Researcher: What surface does this nanobody cover on our target, a Paenibacillus protein containing an RNA polymerase alpha subunit C-terminal domain?

The target sequence is: MMMSDVSVFQPLKTNFSISSECLGKDITFLLEISGPDYDEGATLKLVNTLRRNGFSTIEDVVSVSAKRIQLLKWIGDKSFTQLLVLLKKAERN

The starting nanobody is: EVQLVESGGGLVQAGGSLRLSCAASGFTVSDYVMTWYRQAPGKEREWVAAITRGGFTLYADSVKGRFTISRDNSKNTVYLQMNSLKPEDTAVYYCNVFLFDSSNYGTSYWGQGTQVTVSS

This is the structural model for those sequences.
């Protein structure tokens, strides 16, 4: 992951090649792609936190910087890391 | 072969109820997150509800308290109970699943949709 370089201040979409179809999907897509190897409870918390902070679609999430997301209330290190992993997985789909 | 077949749509007066069904084949519904989306004419497709592998349910604010997603694993079917219907609920309703293969590539599968029309 590239969160330690200068891109932390750029919109997340500059670090991920996410399709137009995926960008239009609701943030519950993060649950859909998480799969059985991921902690469903943690992914649910991530999705609920993003929605409480006004994020509805994948496009909403990737249109802001990693720095902005790290400053959201209730976002811990585990949730932020999980978001990046799931966004990387979303690129492949 | 993966298939999703929606049914149960129709014409209903405002305040009425409908139950949509999504019969799934080619995979087990309880192994995946199952979702409902809807699309009204001239609008973008809108997320409505989801049921997780563990059975937790999520709803769009516009339908909370009126719609209930559920599943019957013995019939491999997901339902959307729609109560207190409003003209704004008029749309084609789609069932959706995102499946992974053994190579970790995923694909979204959509049904053909079922029309819900709510008259005033």
């Amino acid at each position: 992951m590239m969160m330690s370089d200068v891109s932390v201040f750029q919109p997340l979409k500059t670090n991920f090649s996410i399709s137009s179809e995926c960008l239009g999907k609701d943030i519950t897509f993060l649950l859909e792609i998480s799969g059985p190897d991921y902690d469903e409870g943690a992914t649910l918390k991530l999705v609920n936190t993003l929605r409480r902070n006004g994020f509805s679609t994948i496009e909403d999430v990737v249109s802001v910087s990693a720095k902005r997301i790290q400053l959201l209330k209730w976002i811990g290190d585990k949730s932020f890391t999980q978001l990046l992993v799931l966004l990387k997985k979303a690129e492949r789909n | 072969e993966v298939q999703l077949v929606e049914s149960g749509g129709g014409l209903v007066q405002a305040g009425g109820s409908l139950r949509l069904s999504c019969a799934a084949s080619g995979f087990t519904v309880s192994d995946y997150v199952m979702t409902w989306y809807r699309q009204a004419p001239g609008k973008e497709r809108e997320w409505v509800a989801a049921i997780t592998r563990g059975g937790f349910t999520l709803y769009a604010d516009s339908v909370k308290g009126r719609f209930t997603i559920s599943r019957d694993n013995s019939k491999n079917t997901v339902y959307l109970q729609m109560n207190s219907l409003k003209p704004e609920d008029t749309a084609v309703y789609y069932c959706n699943v995102f499946l992974f293969d053994s190579s970790n590539y995923g694909t979204s599968y959509w049904g053909q949709g079922t029309q819900v029309t709510v008259s005033s």

Modeller: It covers a mostly helical patch with adjoining loops, where hydrophobic side chains lie among charged ones. The structures are predictions, and every binding outcome is computed from them, not measured. Numbering is sequential along each chain, rather than by an antibody scheme.

Researcher: The starting design is the current lead. What does L58N do, in CDR2?

Modeller: Binder Leu58 packs against target Leu44. With the change, predicted binding is sharply reduced, and the candidate has no reliable pose. Asparagine is similar in size but polar, so it probably makes a poor partner for the target's leucine.

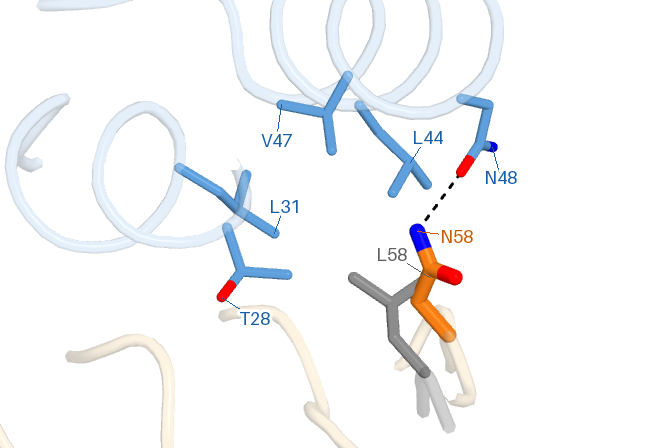
L58N near target Leu31, Leu44 and Asn48, with the old side chain gray, the new one orange and target residues blue. The close-ups each come from a single predicted structure, whose polar contacts are dashed; only those that persist from model to model count as bonds in the text.

Researcher: And F98A, in CDR3?

Modeller: Binder Phe98 rests on target Phe29, Glu32, Ile33 and Asn93. This candidate underperforms in silico. Alanine only grazes Glu32, and although binder Tyr37 now packs there, binder Trp47 and Arg53 lose packing elsewhere. Removing the ring probably leaves a hydrophobic patch uncovered.

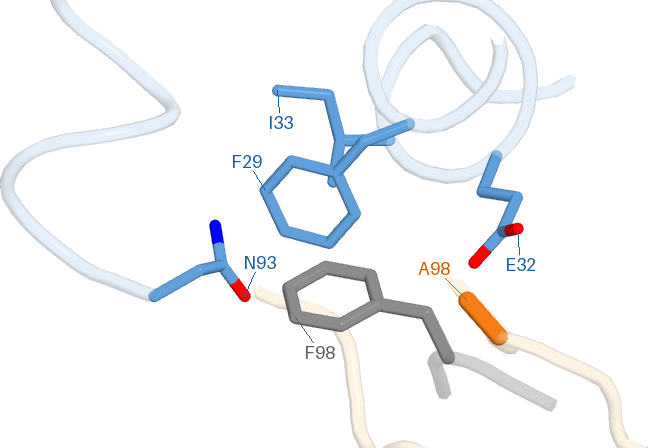
F98A beside target Phe29, Glu32, Ile33 and Asn93.

Researcher: What about R53T with S108I?

Modeller: Binder Arg53, in CDR2, forms a salt bridge and a backbone hydrogen bond with target Glu40, and packs on Gly35 while bonding to its backbone. Binder Ser108, in CDR3, hydrogen-bonds to target Lys25. The candidate is expected to be a much weaker binder, with no dependable pose. Threonine lacks arginine's reach and charge, and isoleucine has no hydroxyl, so either could be responsible.

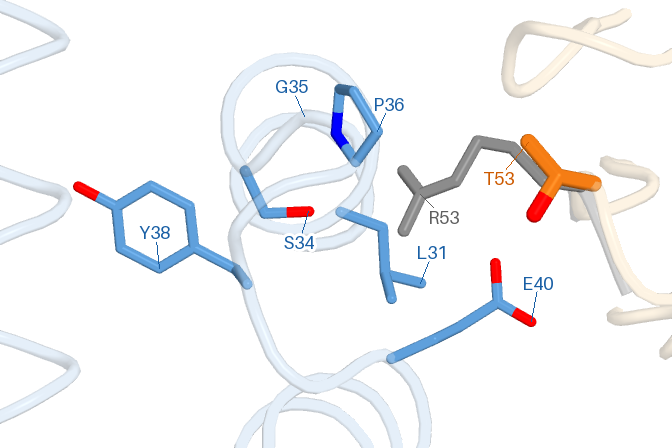
R53T laid onto the earlier pose, near target Gly35, Pro36 and Glu40.

Researcher: How do T35K and S108Y fare together?

Modeller: Binder Thr35, in CDR1, just brushes target Glu32, while Ser108 bonds to target Lys25. Predicted binding is reduced, and the placement becomes uncertain. Both replacements are larger and may crowd the interface, but their effects cannot be separated.

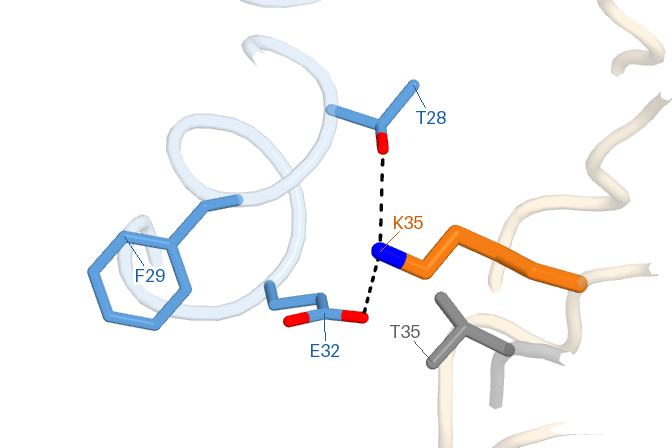
T35K near target Thr28, Phe29 and Glu32.

Researcher: Suppose the only change is R53K?

Modeller: That replaces the arginine linking target Gly35 and Glu40. The candidate underperforms badly in silico and finds no convincing pose. Lysine keeps the positive charge, which suggests that arginine's flat guanidinium group, able to donate hydrogen bonds in several directions, matters too.

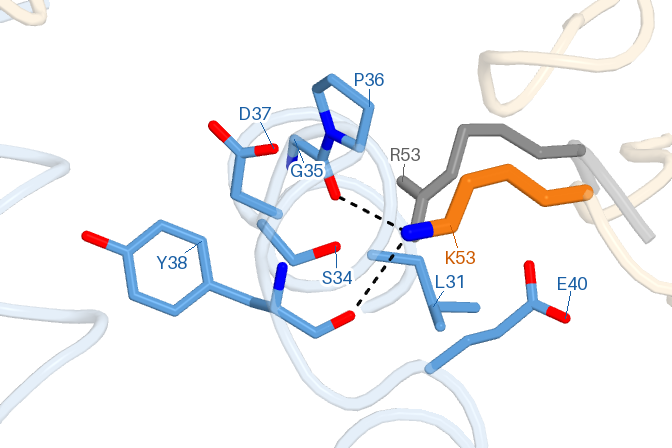
R53K beside target Ser34, Gly35, Asp37 and Glu40.

Researcher: What happens with G54H and L58P?

Modeller: Binder Gly54 bonds through its backbone to target Glu40, and Leu58 lies against target Leu44. Predicted binding is greatly reduced, with no settled pose. Histidine adds bulk, while proline restricts the backbone and removes leucine's reach. Either might disturb CDR2.

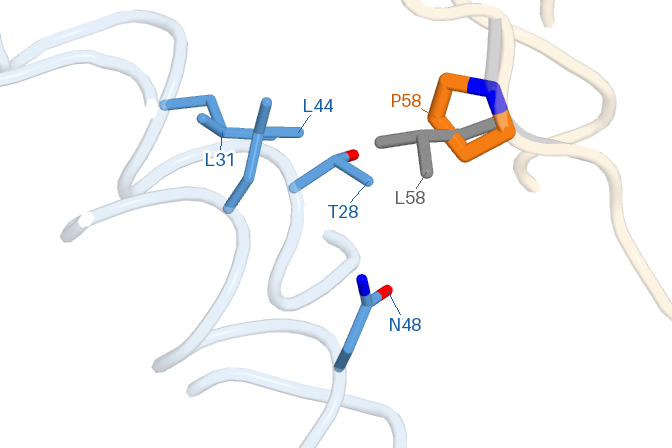
L58P laid onto the earlier pose, near target Leu31, Leu44 and Asn48.

Researcher: And G54I alone?

Modeller: This replaces the glycine whose backbone binds target Glu40. A weaker binder is expected, and its position on the target is unresolved. A branched side chain may not suit the loop shape that presents this backbone to the carboxylate.

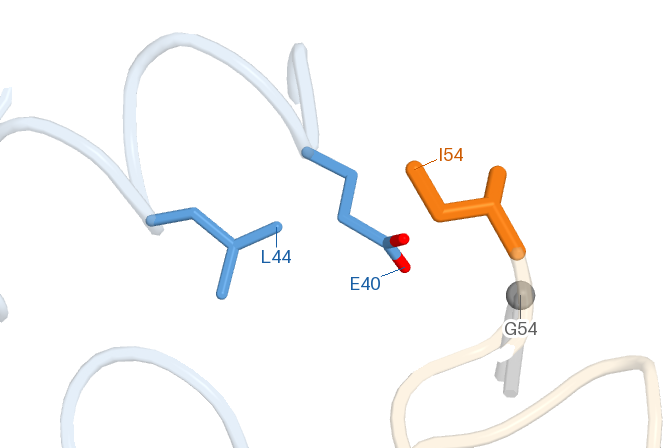
G54I beside target Glu40 and Leu44.

Researcher: What if R53K is combined with G106E?

Modeller: Arg53 holds target Gly35 and Glu40, and binder Gly106, in CDR3, makes a backbone hydrogen bond to target Asn93. In silico, the pair underperforms by a wide margin and lacks a trustworthy pose. R53K does that by itself, so this says little about the glutamate.

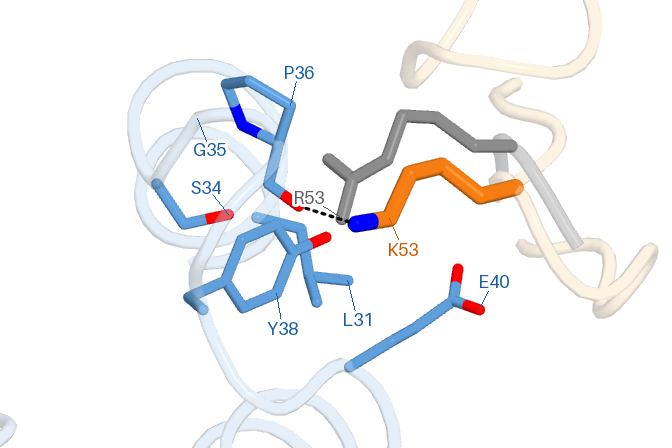
R53K near target Leu31, Gly35, Tyr38 and Glu40.

Researcher: How about R53S?

Modeller: Again the starting point is arginine's network with target Gly35 and Glu40. Predicted binding is heavily reduced, and no clear pose emerges. Serine can hydrogen-bond, but it is uncharged and probably too short to span those sites.

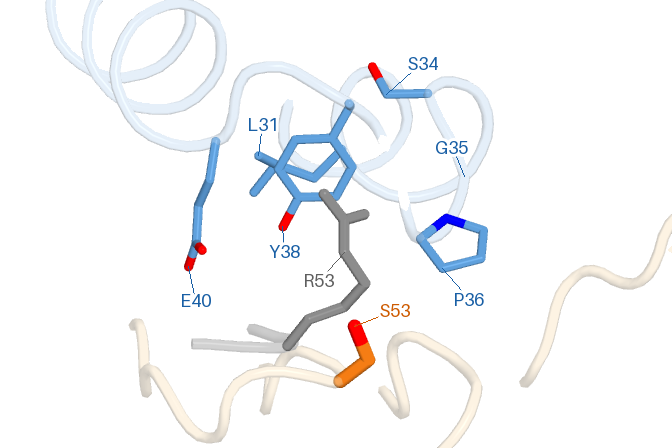
R53S near target Ser34, Gly35 and Glu40.

Researcher: What comes of G54D with L58Y?

Modeller: The original binder residues meet target Glu40 and Leu44, respectively. This candidate is expected to be a far weaker binder and cannot be placed reliably. Aspartate could repel Glu40, and tyrosine could be too bulky against Leu44, but neither effect is isolated.

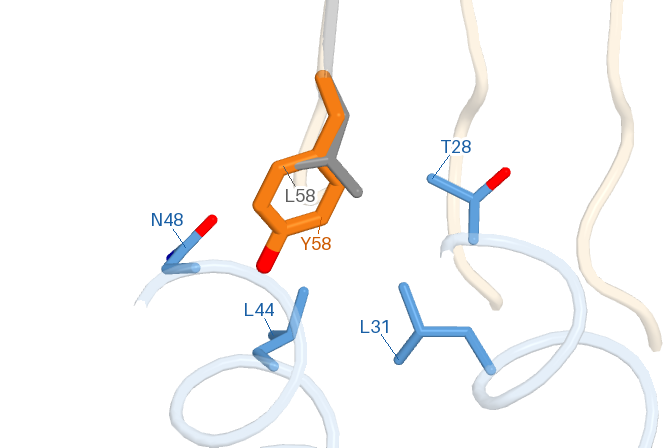
L58Y laid onto the earlier pose, near target Thr28, Leu31 and Leu44.

Researcher: What does Y105R do, in CDR3?

Modeller: Binder Tyr105 makes only glancing contact with target Arg92 and Asn93. The candidate outperforms the starting design in silico and becomes the current lead. Arginine touches the same residues just as lightly, while binder Phe100 gains packing on target Glu32. The loop may settle differently, but the contacts at position 105 do not explain the gain.

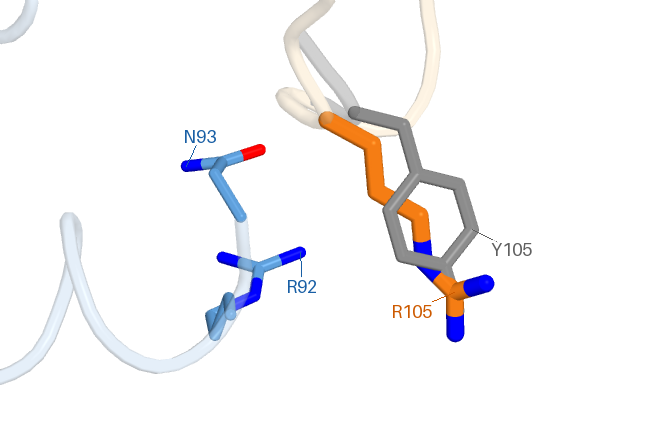
Y105R beside target Arg92 and Asn93.

Researcher: With Arg105 carried forward, what about R53Y and N104H?

Modeller: Arg53 still binds target Gly35 and Glu40, while binder Asn104 skims target Lys89, Arg92 and Asn93. Against the current lead, predicted binding is much reduced, and the pose is undetermined. Losing the arginine is the likelier cause, given the single changes there, though the histidine may contribute.

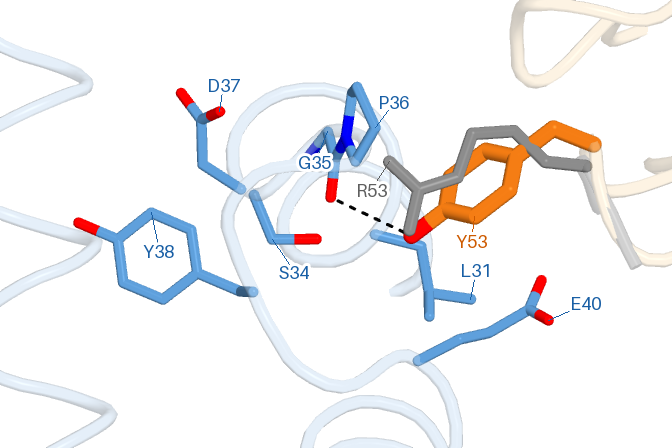
R53Y near target Gly35, Asp37, Tyr38 and Glu40.

Researcher: And F100K with G106H?

Modeller: Binder Phe100 packs on target Glu32, Ile33 and Lys89, and Gly106 bonds through its backbone to target Asn93. Predicted binding is essentially unchanged, so the current lead stays. The pose shifts, with Lys100 making no lasting contact and His106 packing on target Phe29 and hydrogen-bonding to Lys25 and Asn93. Other contacts rearrange around target Asp26 and Glu32, so gains may be offsetting losses.

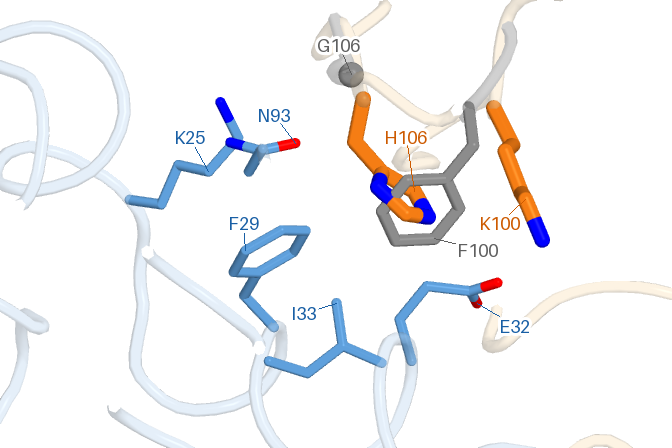
G106H and F100K, with the old binder laid onto the new pose, near target Lys25, Phe29, Ile33 and Asn93.

Researcher: How does F98Y compare?

Modeller: The binder's phenylalanine covers target Phe29, Glu32, Ile33 and Asn93. Predicted binding is improved, and this candidate becomes the current lead. Tyrosine keeps the packing on Phe29, Glu32 and Ile33, though not Asn93. The retained ring probably preserves the fit, but no new hydrogen bond appears to explain the hydroxyl's benefit.

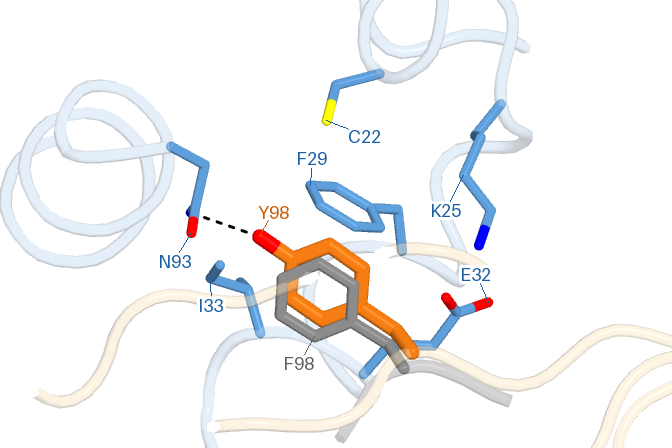
F98Y among target Lys25, Phe29, Glu32, Ile33 and Asn93.

Researcher: From the design with Tyr98 and Arg105, what does Y98P do?

Modeller: It replaces the ring lying on target Phe29, Glu32 and Ile33. The candidate strongly underperforms in silico. Proline keeps only Glu32, and despite some new contacts elsewhere, binder Tyr37 and Asn96 lose their hydrogen bonds to target Asp26 and Lys25. As with alanine, the missing aromatic surface is a likely cause, and proline may also distort the backbone.

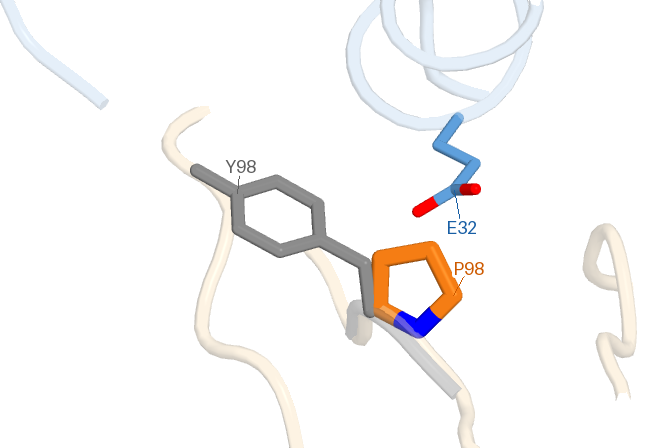
Y98P beside target Glu32, with the old binder laid onto the new pose.

Researcher: What about T35L?

Modeller: Binder Thr35 has only slight contact with target Glu32. Leucine here is expected to make a considerably weaker binder. It packs on Glu32, but binder Tyr37, Asn96 and Trp110 lose hydrogen bonds to target Asp26, Lys25 and Glu21, respectively. The extra bulk may wedge that polar edge apart, which would also fit the pair containing T35K.

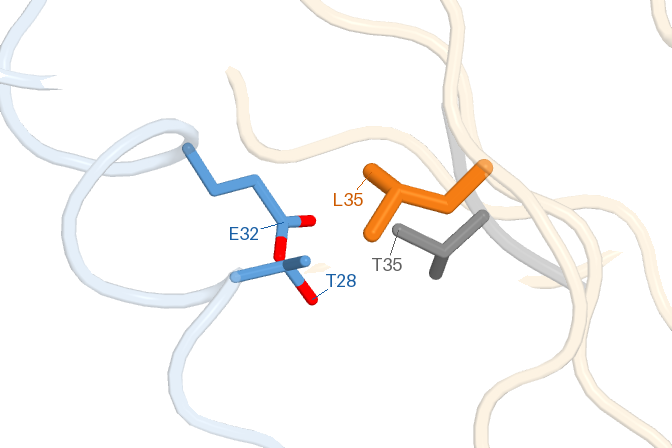
T35L near target Thr28 and Glu32.

Researcher: And F56N together with T107S?

Modeller: Binder Phe56, in CDR2, packs on target Leu44, while Thr107, in CDR3, has no persistent target contact. The pair outperforms the current lead in silico and replaces it. Asn56 still packs on Leu44 and adds a hydrogen bond to target Glu40. Ser107 makes no stable contact either, and binder Arg53 and Phe100 lose packing on target Pro36 and Gly35, respectively. An amide donating to the carboxylate is a plausible reason for the gain, but neither change is tested alone.

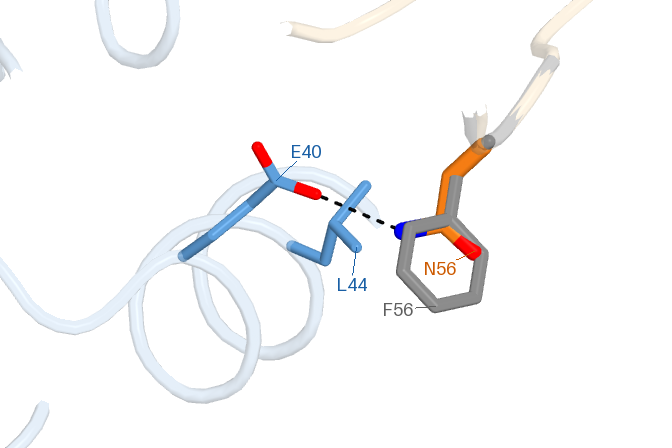
F56N beside target Glu40 and Leu44.

Researcher: Which design is best overall?

Modeller: The one carrying F56N, F98Y, Y105R and T107S. It has a confidently modelled interface and is expected to be a much stronger binder than the starting design.

Its sequence is: EVQLVESGGGLVQAGGSLRLSCAASGFTVSDYVMTWYRQAPGKEREWVAAITRGGNTLYADSVKGRFTISRDNSKNTVYLQMNSLKPEDTAVYYCNVYLFDSSNRGSSYWGQGTQVTVSS

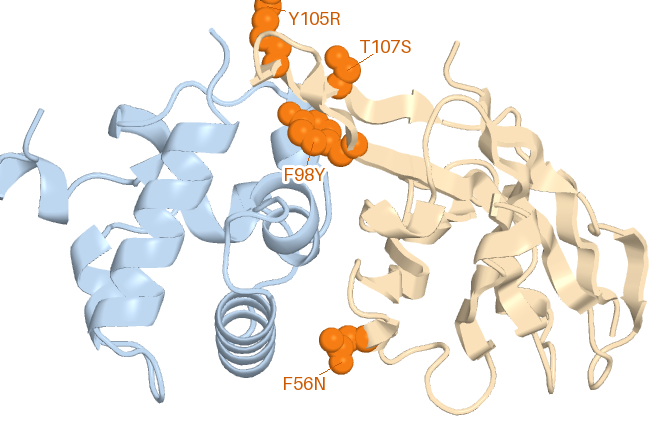
The whole final complex, with the target pale blue, the binder pale orange and side chains that differ from the start shown as orange spheres.

Researcher: So what does this target want from a binder?

Modeller: The predictions favor a CDR2 that surrounds target Glu40 with hydrogen-bond donors, here from binder Thr52, Asn56 and the backbones of Arg53 and Gly54. They favor glycine at 54 and arginine at 53, whose side chain in the final model bonds to target Ser34 and the backbones of Leu31 and Gly35, rather than forming the original salt bridge. Binder Leu58 gives target Leu44 a hydrophobic partner, and position 98 wants an aromatic ring over target Phe29 and Ile33, preferably tyrosine.

Around that core, binder Val33 and Trp47 add packing, and Tyr37, Asn96, Ser108 and Trp110 hydrogen-bond along the target's Glu21, Lys25 and Asp26 edge, although none is changed by itself. Arginine is favored at binder position 105 for unclear reasons, and positions 100 and 106 tolerate a joint change. The predictions argue against replacing Arg53, even with lysine, adding bulk at binder positions 35 or 54, putting a polar residue like asparagine at 58, or removing the aromatic ring at 98.